# Nanobody design against a Micromonospora SMI1/KNR4 family protein

The target was an SMI1/KNR4 family protein from Micromonospora, possibly a single domain of the full protein. The binder was a 119-residue nanobody (VHH).

Target sequence: MAASSVPLTTVLPVTDDRRALPPALSEAHEVGFDYRDGAGVDFEPYPDFLDAGETAEWWRAWTGNAELDGSEFRVFGQDGTGGLAAFWLVRDGEPIERQPVVFLGSEGEMGVVAQNLWAYLWLLADGFGPWEATAYPDHEHEPRMDGRLTEIAERWAPSQRRSASEVIAAAREEFPGFEELIDSMCR

Starting nanobody: QVQLQESGGGLVQAGGSLRLSCAASGSISSFAAVGWYRQAPGKLRELVAAILKSGSTIYADSVKGRFTISRDNAKNTVYLQMNSLKAEDTAVYYCNALVYTSELNGEYWGQGTQVTVSS

The two are predicted to dock like this:
Amino acid sequence: MAASSVPLTTVLPVTDDRRALPPALSEAHEVGFDYRDGAGVDFEPYPDFLDAGETAEWWRAWTGNAELDGSEFRVFGQDGTGGLAAFWLVRDGEPIERQPVVFLGSEGEMGVVAQNLWAYLWLLADGFGPWEATAYPDHEHEPRMDGRLTEIAERWAPSQRRSASEVIAAAREEFPGFEELIDSMCR
Amino acid sequence: QVQLQESGGGLVQAGGSLRLSCAASGSISSFAAVGWYRQAPGKLRELVAAILKSGSTIYADSVKGRFTISRDNAKNTVYLQMNSLKAEDTAVYYCNALVYTSELNGEYWGQGTQVTVSS
């Protein structure tokens, strides 16, 4: 059998009502992240995306804007202070794996941290979580490559290997208007 | 590349209304955001209103309740209905779009249309 063949359900977008994460992201989340007393990665992954109600509550609180529902985001985890990481569904018609990953911090820090899921996997493999990527290079961070996350990134994104600094720079270059757009939503 | 063409500016008495239009050369339903900025002489350009890809709308506090942004996806046109105009609304109004598709990536601006509110 093509045991390596991908079942149809594996390639379908995970934007259905069940809020299931993409399989590659679920695998990375099961590895976990090592805080290392602040020198590592401070990230608590979720098993599923937040639902629409939870997303709307978060986005209204974060922006102070009751007219928004946050439907452009699919939230999949948080840092230790309650900042959230999400896909930003900004590319029309594209599956969720091709949407950029963003971080929206509890103190107003924010950024696009990866151009898509594949870049995000290599960011994680290089020892950066969403907050650490947003804070780069202005935060003292001791990244450590993770062999388990590297194996996952090599399986799902073999042609996409890039250093964390390259991932971060590319994301910022592609989406230079992100922060201004988010600020315009706030009350 | 996206082209944006504003129209509908002009001179109006305080308390009056104007409707601005912005015609886009691309499909506005695919834009991450599209809307209006304004710039008065000697002031910084500021956001007035925007429509997000989701359909959600954003307004500056100074115009909330008086201005309404809308879009017609079939005509690729964004509108700004400006009611209860004040002298402080006098500015050049610019259409702006943020586009992040597989083929187009960037921020695009129109040439601007003058709105003058006389007292």

The site took in an acidic loop (Glu67 to Glu72), Trp88 on a strand, the loop after it (Leu89 to Asp92), and the stretch from Glu173 to Arg187, where a short turn leads into a helix bearing Leu181, Ser184 and Met185. Both chains are numbered sequentially, without an antibody numbering scheme.

All structures and binding outcomes here were computed, and none was measured. Each design was made from, and compared with, the best one so far, called the incumbent. Mutations always refer to the nanobody.

## 1. T57L

T57L, in CDR2, was predicted to boost binding over the starting nanobody. Thr57 had only grazed target Glu67 and Leu68, and Leu57 made no lasting contact. Elsewhere, framework Lys64 gained a salt bridge to target Glu67, so the benefit may have been indirect, through a shift in how the nanobody sat. This design became the incumbent.

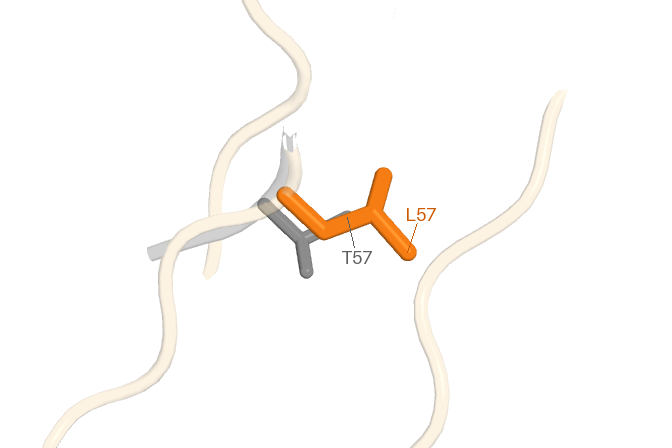
T57L, with no target residue near enough to draw; close-ups show old side chains in gray, new ones in orange and target residues in blue. These views use one predicted model apiece and draw its polar contacts as dashes; the text goes by what most predictions agree on, which may be fewer bonds.

## 2. A33V + S54K

Pairing A33V in CDR1 with S54K in CDR2 was predicted to diminish binding sharply. Ala33 had lightly touched target Leu181, and Ser54 had brushed target Ser71 and Glu72. The variant could not be placed reliably on the target. Lysine might seem suited to an acidic loop, but both mutations added bulk and either could have caused crowding. Neither was kept.

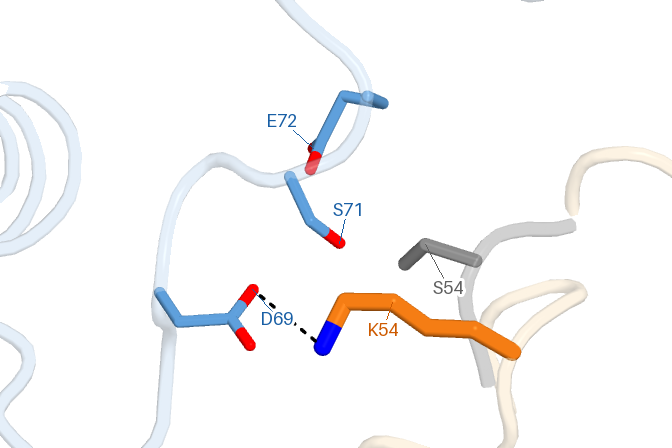
S54K beside target Asp69, Ser71 and Glu72.

## 3. I58F + Y100D

I58F in CDR2 and Y100D in CDR3 were together predicted to be very harmful, and were dropped. Ile58 had rested on target Met185, while Tyr100 lay against target Trp88, Val90 and Phe175. No trustworthy complex emerged. Replacing an aromatic ring with a small charged group should suit that nonpolar patch poorly, although the larger Phe58 may have contributed too.

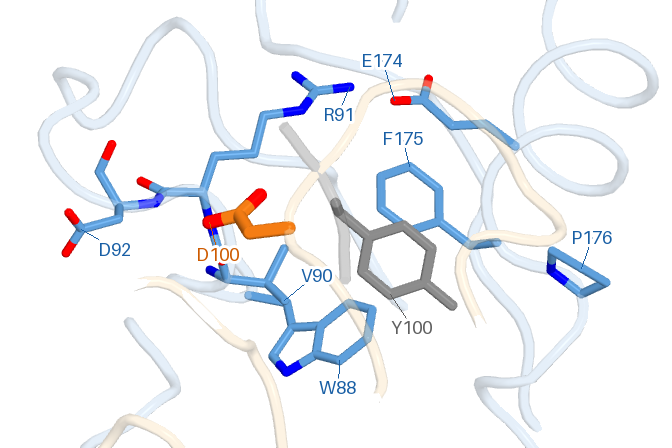
Y100D laid onto the earlier design's pose, with target Trp88, Val90, Phe175 and their neighbors.

## 4. V34M

The CDR1 mutation V34M was predicted to diminish binding and was not retained. Val34 had no consistent contact with the target, yet with methionine the binding mode became uncertain. The contacts did not explain this. This position usually faces the nanobody core, so a longer side chain may have disturbed the support for the loops.

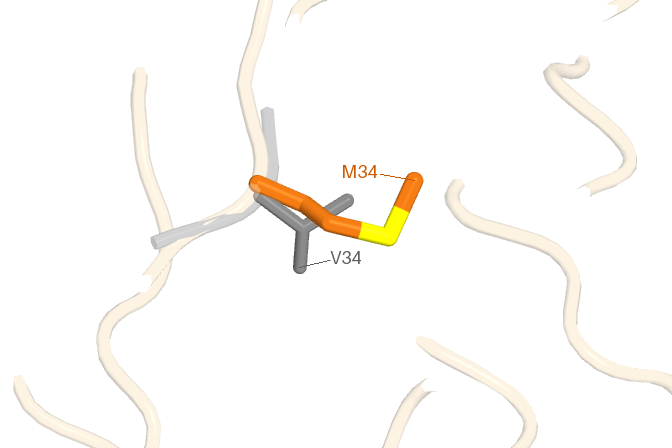
V34M, with no target residue close enough to be drawn.

## 5. L52H + S56K

A large loss of binding was predicted for L52H + S56K, both in CDR2. Leu52 had made a hydrophobic contact with target Met185, and Ser56 had skimmed target Leu68 and Asp69. The variant found no dependable position. Polar histidine was plausibly a poorer partner for methionine, but its effect could not be separated from that of the long Lys56. The incumbent stood.

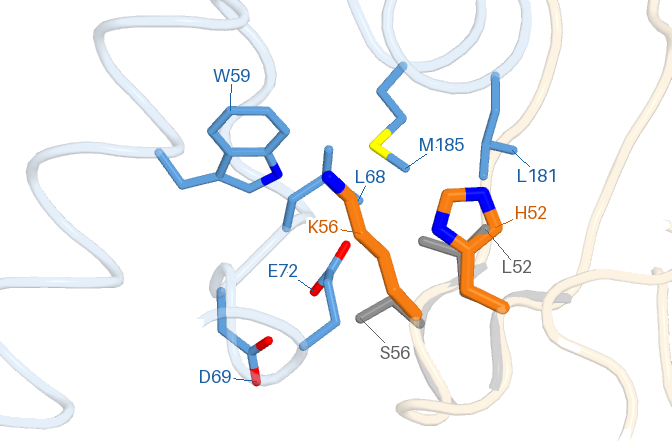
L52H + S56K laid onto the earlier design's pose, near target Leu68, Asp69, Glu72, Leu181 and Met185.

## 6. S54G + L98P

S54G in CDR2, combined with L98P in CDR3, was predicted to be highly harmful. Ser54 had been at the edge of target Ser71 and Glu72, and Leu98 had leaned on target Leu181. No convincing complex remained. Proline shortens the side chain and restricts the backbone, while glycine loosens it, so either loop might have changed shape. Both mutations were discarded.

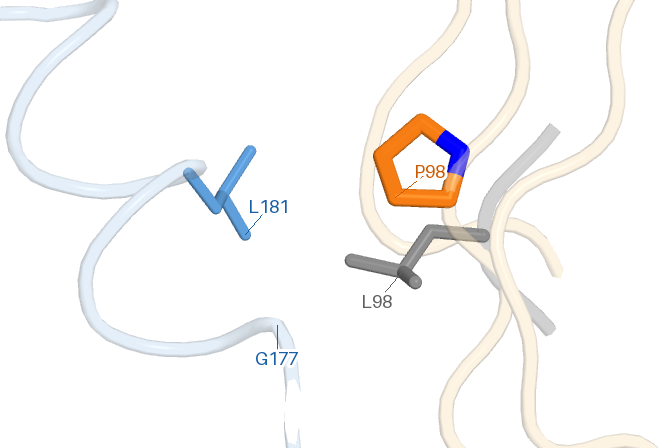
L98P next to target Gly177 and Leu181.

## 7. S54D

On its own, S54D in CDR2 was predicted to diminish binding greatly and was rejected. Serine's slight contact with target Ser71 and Glu72 gave way to an unreliable model. A carboxylate near target Glu72 and Asp69 could have been repelled. The lysine and glycine designs had also fared badly, which hinted at a need for serine's size and shape, though each carried a second mutation.

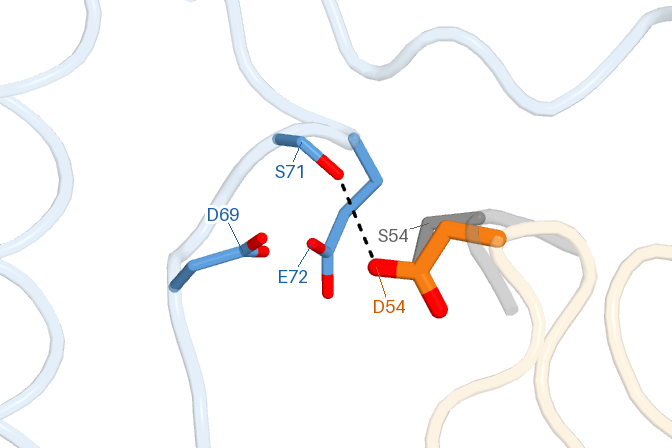
S54D facing target Asp69, Ser71 and Glu72.

## 8. I58Q

I58Q, also in CDR2, was predicted to be severely harmful. Ile58 had nestled against target Met185, and with glutamine the nanobody had no well-defined placement. A polar amide probably could not replace that hydrophobic contact. Given the earlier design containing Phe58, a compact aliphatic shape may also have mattered. Isoleucine stayed.

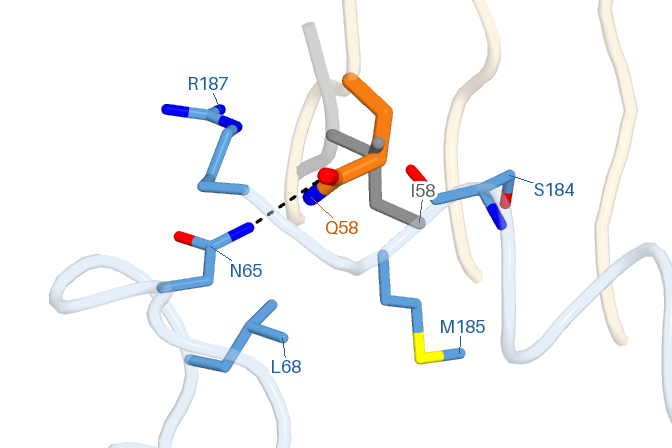
I58Q among target Leu68, Ser184, Met185 and Arg187.

## 9. N105D

Binding was predicted to diminish with N105D in CDR3. Asn105 had lain against target Glu174 and formed a hydrogen bond to its backbone, whereas the aspartate variant gave no credible complex. Aspartate is similar in size but lacks the amide's hydrogen bond donor and brings a negative charge toward glutamate. Either difference could account for the loss, and Asn105 was retained.

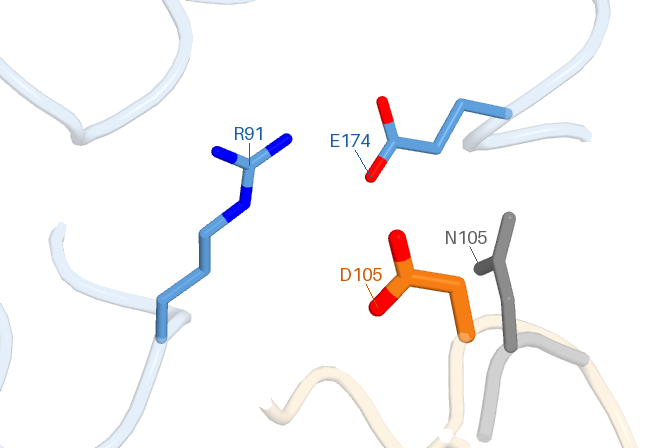
N105D with target Arg91 and Glu174.

## 10. L52N + Y59T

The CDR2 pair L52N + Y59T was predicted to do considerable harm and was set aside. Leu52 had contacted target Met185, and the backbone of Tyr59 had formed a hydrogen bond to target Arg187. The variant's orientation was unresolved. As with histidine, a polar residue at 52 may have spoiled a nonpolar contact, but losing the Tyr59 ring could also have unsettled the nanobody.

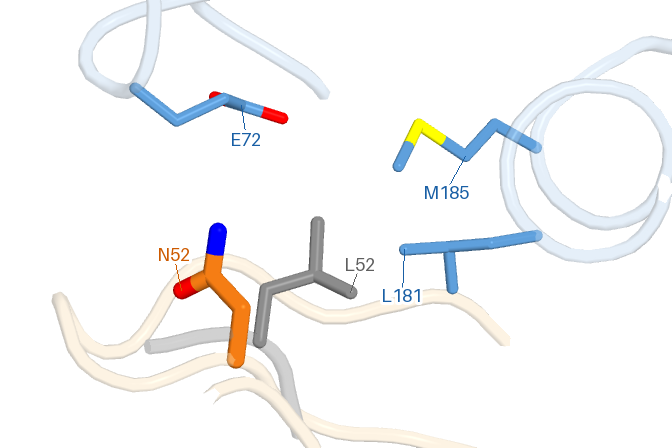
L52N laid onto the earlier design's pose, with target Glu72, Leu181 and Met185.

## 11. S30G + E107V

S30G in CDR1 with E107V in CDR3 was predicted to boost binding substantially. Ser30 had sat against target Asp92, while Gly30 only grazed it and Val90. Glu107 had been close to the like-charged target Glu180, and Val107 instead settled on target Pro176. Nanobody Ala32 and Ala33 also gained contacts with target Val90 and Leu181, respectively.

Exchanging repulsion for a hydrophobic contact was a plausible explanation, although this design alone could not apportion the credit. It became the new incumbent.

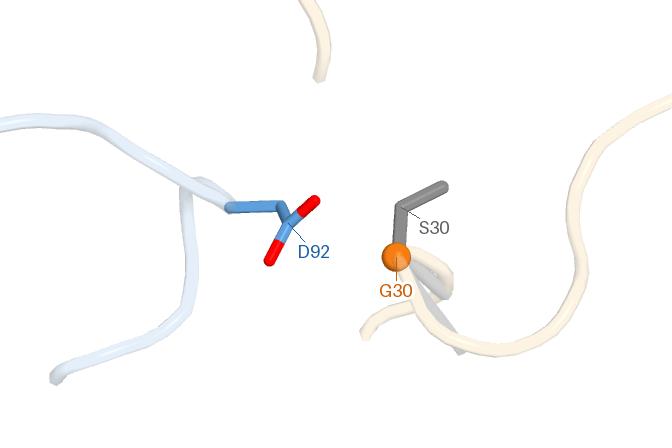
S30G beside target Asp92.

## 12. K53I + S56N

In CDR2, K53I + S56N was predicted to be helpful. Ile53 kept the contacts of Lys53 with target Val90 and Asp92 but gave up the salt bridge to Asp92. Asn56 formed a hydrogen bond to target Asp69, which serine had only brushed. The salt bridge was thus dispensable in this pairing, perhaps because isoleucine suited Val90 or the longer polar reach of asparagine compensated. Both mutations were carried forward.

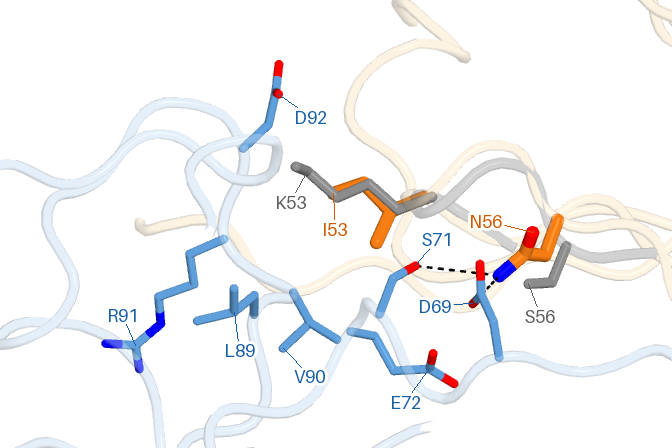
K53I + S56N with target Asp69, Ser71, Val90, Asp92 and nearby residues.

## 13. G30S

Restoring the CDR1 serine with G30S was predicted to be harmless, leaving binding about the same. Ser30 regained a closer contact with target Asp92 than glycine had made, to no evident benefit. This suggested that E107V had supplied most of the gain in design 11. The incumbent kept Gly30.

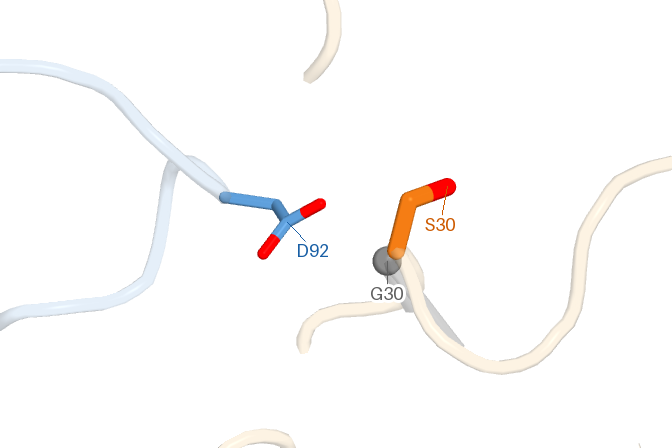
G30S next to target Asp92.

## 14. G30S + L98M

Little change in binding was predicted when G30S was joined by L98M in CDR3. Ser30 again met target Asp92, and Met98 covered target Gly177 and Leu181 just as leucine had. A flexible hydrophobic side chain of similar size apparently filled the same role, unlike the proline in design 6. The incumbent was unchanged.

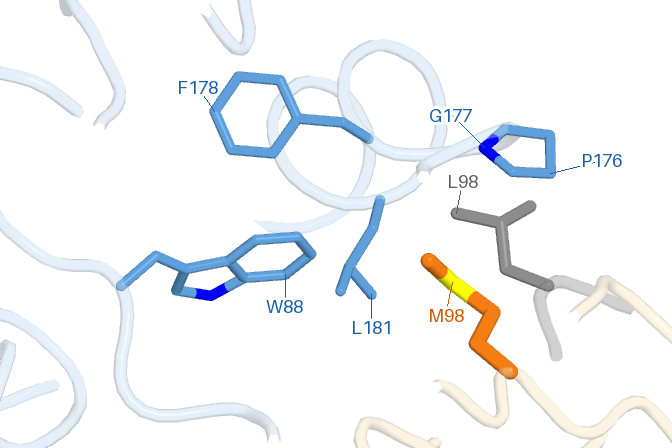
L98M near target Trp88, Pro176, Gly177, Phe178 and Leu181.

## 15. L52V + N56H

L52V + N56H, both in CDR2, was predicted to diminish binding. Leu52 had by now reached both target Leu181 and Met185, but the shorter valine reached only Met185. His56 preserved the hydrogen bond to target Asp69 and added contact with Leu68 and Asp69. Framework Asp61, however, lost its salt bridge to target Arg187. Reduced coverage of the helix or a shift caused by the bulkier histidine may have been responsible. Neither mutation was adopted.

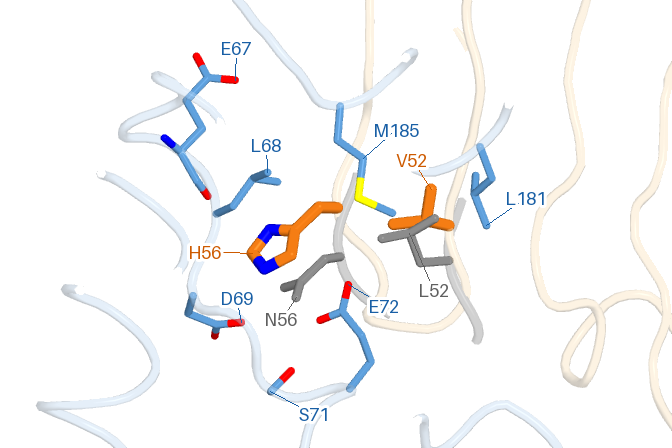
L52V + N56H with target Leu68, Asp69, Leu181, Met185 and surrounding residues.

## 16. I53E + S54Y

The adjacent CDR2 mutations I53E + S54Y were predicted to be strongly harmful. Ile53 had lain on target Val90 and Asp92, with Ser54 just reaching target Ser71 and Glu72. The variant could not be positioned with confidence. Glutamate would bring a like charge toward Asp92, and tyrosine might not fit where serine had, so either could explain the result. The incumbent remained.

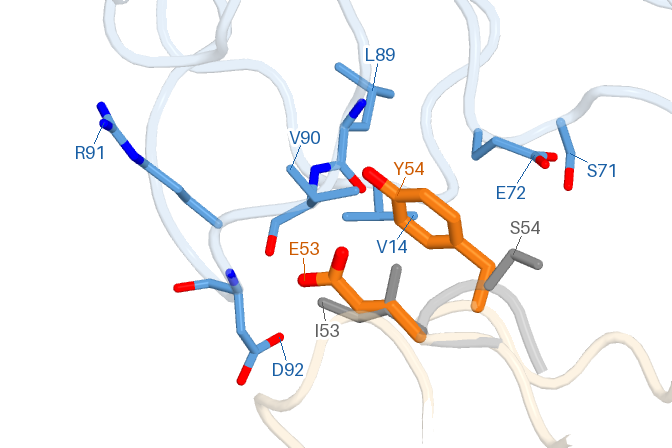
I53E + S54Y laid onto the earlier design's pose, near target Ser71, Glu72, Val90 and Asp92.

## 17. G30S + L104S

G30S together with L104S in CDR3 was predicted to boost binding. Ser30, like glycine, made only glancing contact with target Val90 and Asp92, and neither Leu104 nor Ser104 touched the target consistently. Since G30S alone had been neutral, L104S was the likelier source of the gain, though the contacts did not show why. This design became the incumbent.

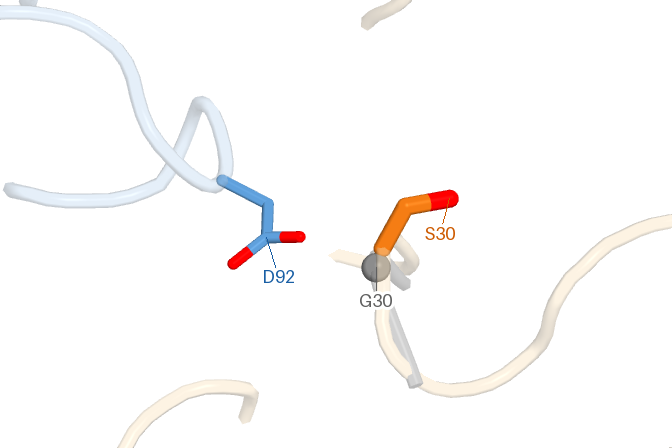
G30S alongside target Asp92.

## The best design

Design 17 was the best overall, with a confidently modelled interface and far better predicted binding than the start. It carried K53I + S56N + T57L + L104S + E107V, with position 30 back to serine.

Final nanobody: QVQLQESGGGLVQAGGSLRLSCAASGSISSFAAVGWYRQAPGKLRELVAAILISGNLIYADSVKGRFTISRDNAKNTVYLQMNSLKAEDTAVYYCNALVYTSESNGVYWGQGTQVTVSS

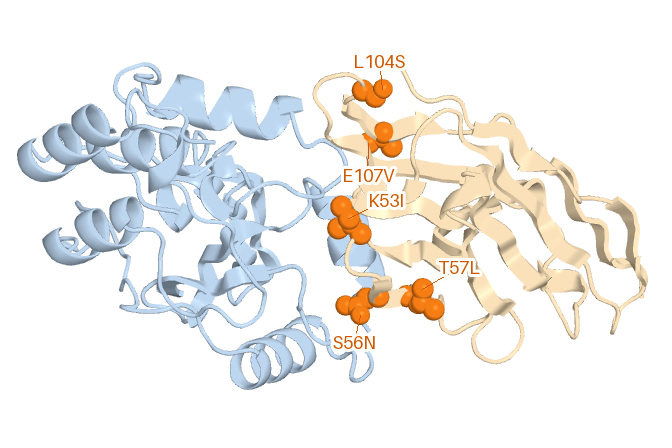
The whole final complex, with the target in pale blue, the nanobody in pale orange and side chains that differ from the start as orange spheres.

## What this target wants from a binder

The predictions favored hydrophobic coverage of the target's last helix: nanobody Leu52 and Ile58 on Met185, with Leu52, Ala33 and leucine or methionine at 98 on Leu181. Aromatic Tyr100 covered target Trp88, Val90 and Phe175, supported by Ala32 and Ile53 on Val90. At 107, valine against target Pro176 was preferred to glutamate near Glu180.

Around this core, the favored design used neutral amides, with Asn56 bonding to target Asp69 and Ser71, and Asn105 to the backbone of target Glu174. Framework Asp61 and Lys64 formed salt bridges to target Arg187 and Glu67. Position 30 accepted glycine or serine, while Leu57 and Ser104 appeared to help indirectly.

The predictions argued against acidic side chains near target carboxylates, most clearly at 54, 105 and 107, and against glutamine at 58 or methionine at 34. Every design that replaced Leu52, Ser54 or Tyr100 also lost ground, mostly with a second mutation present, so these were best left alone.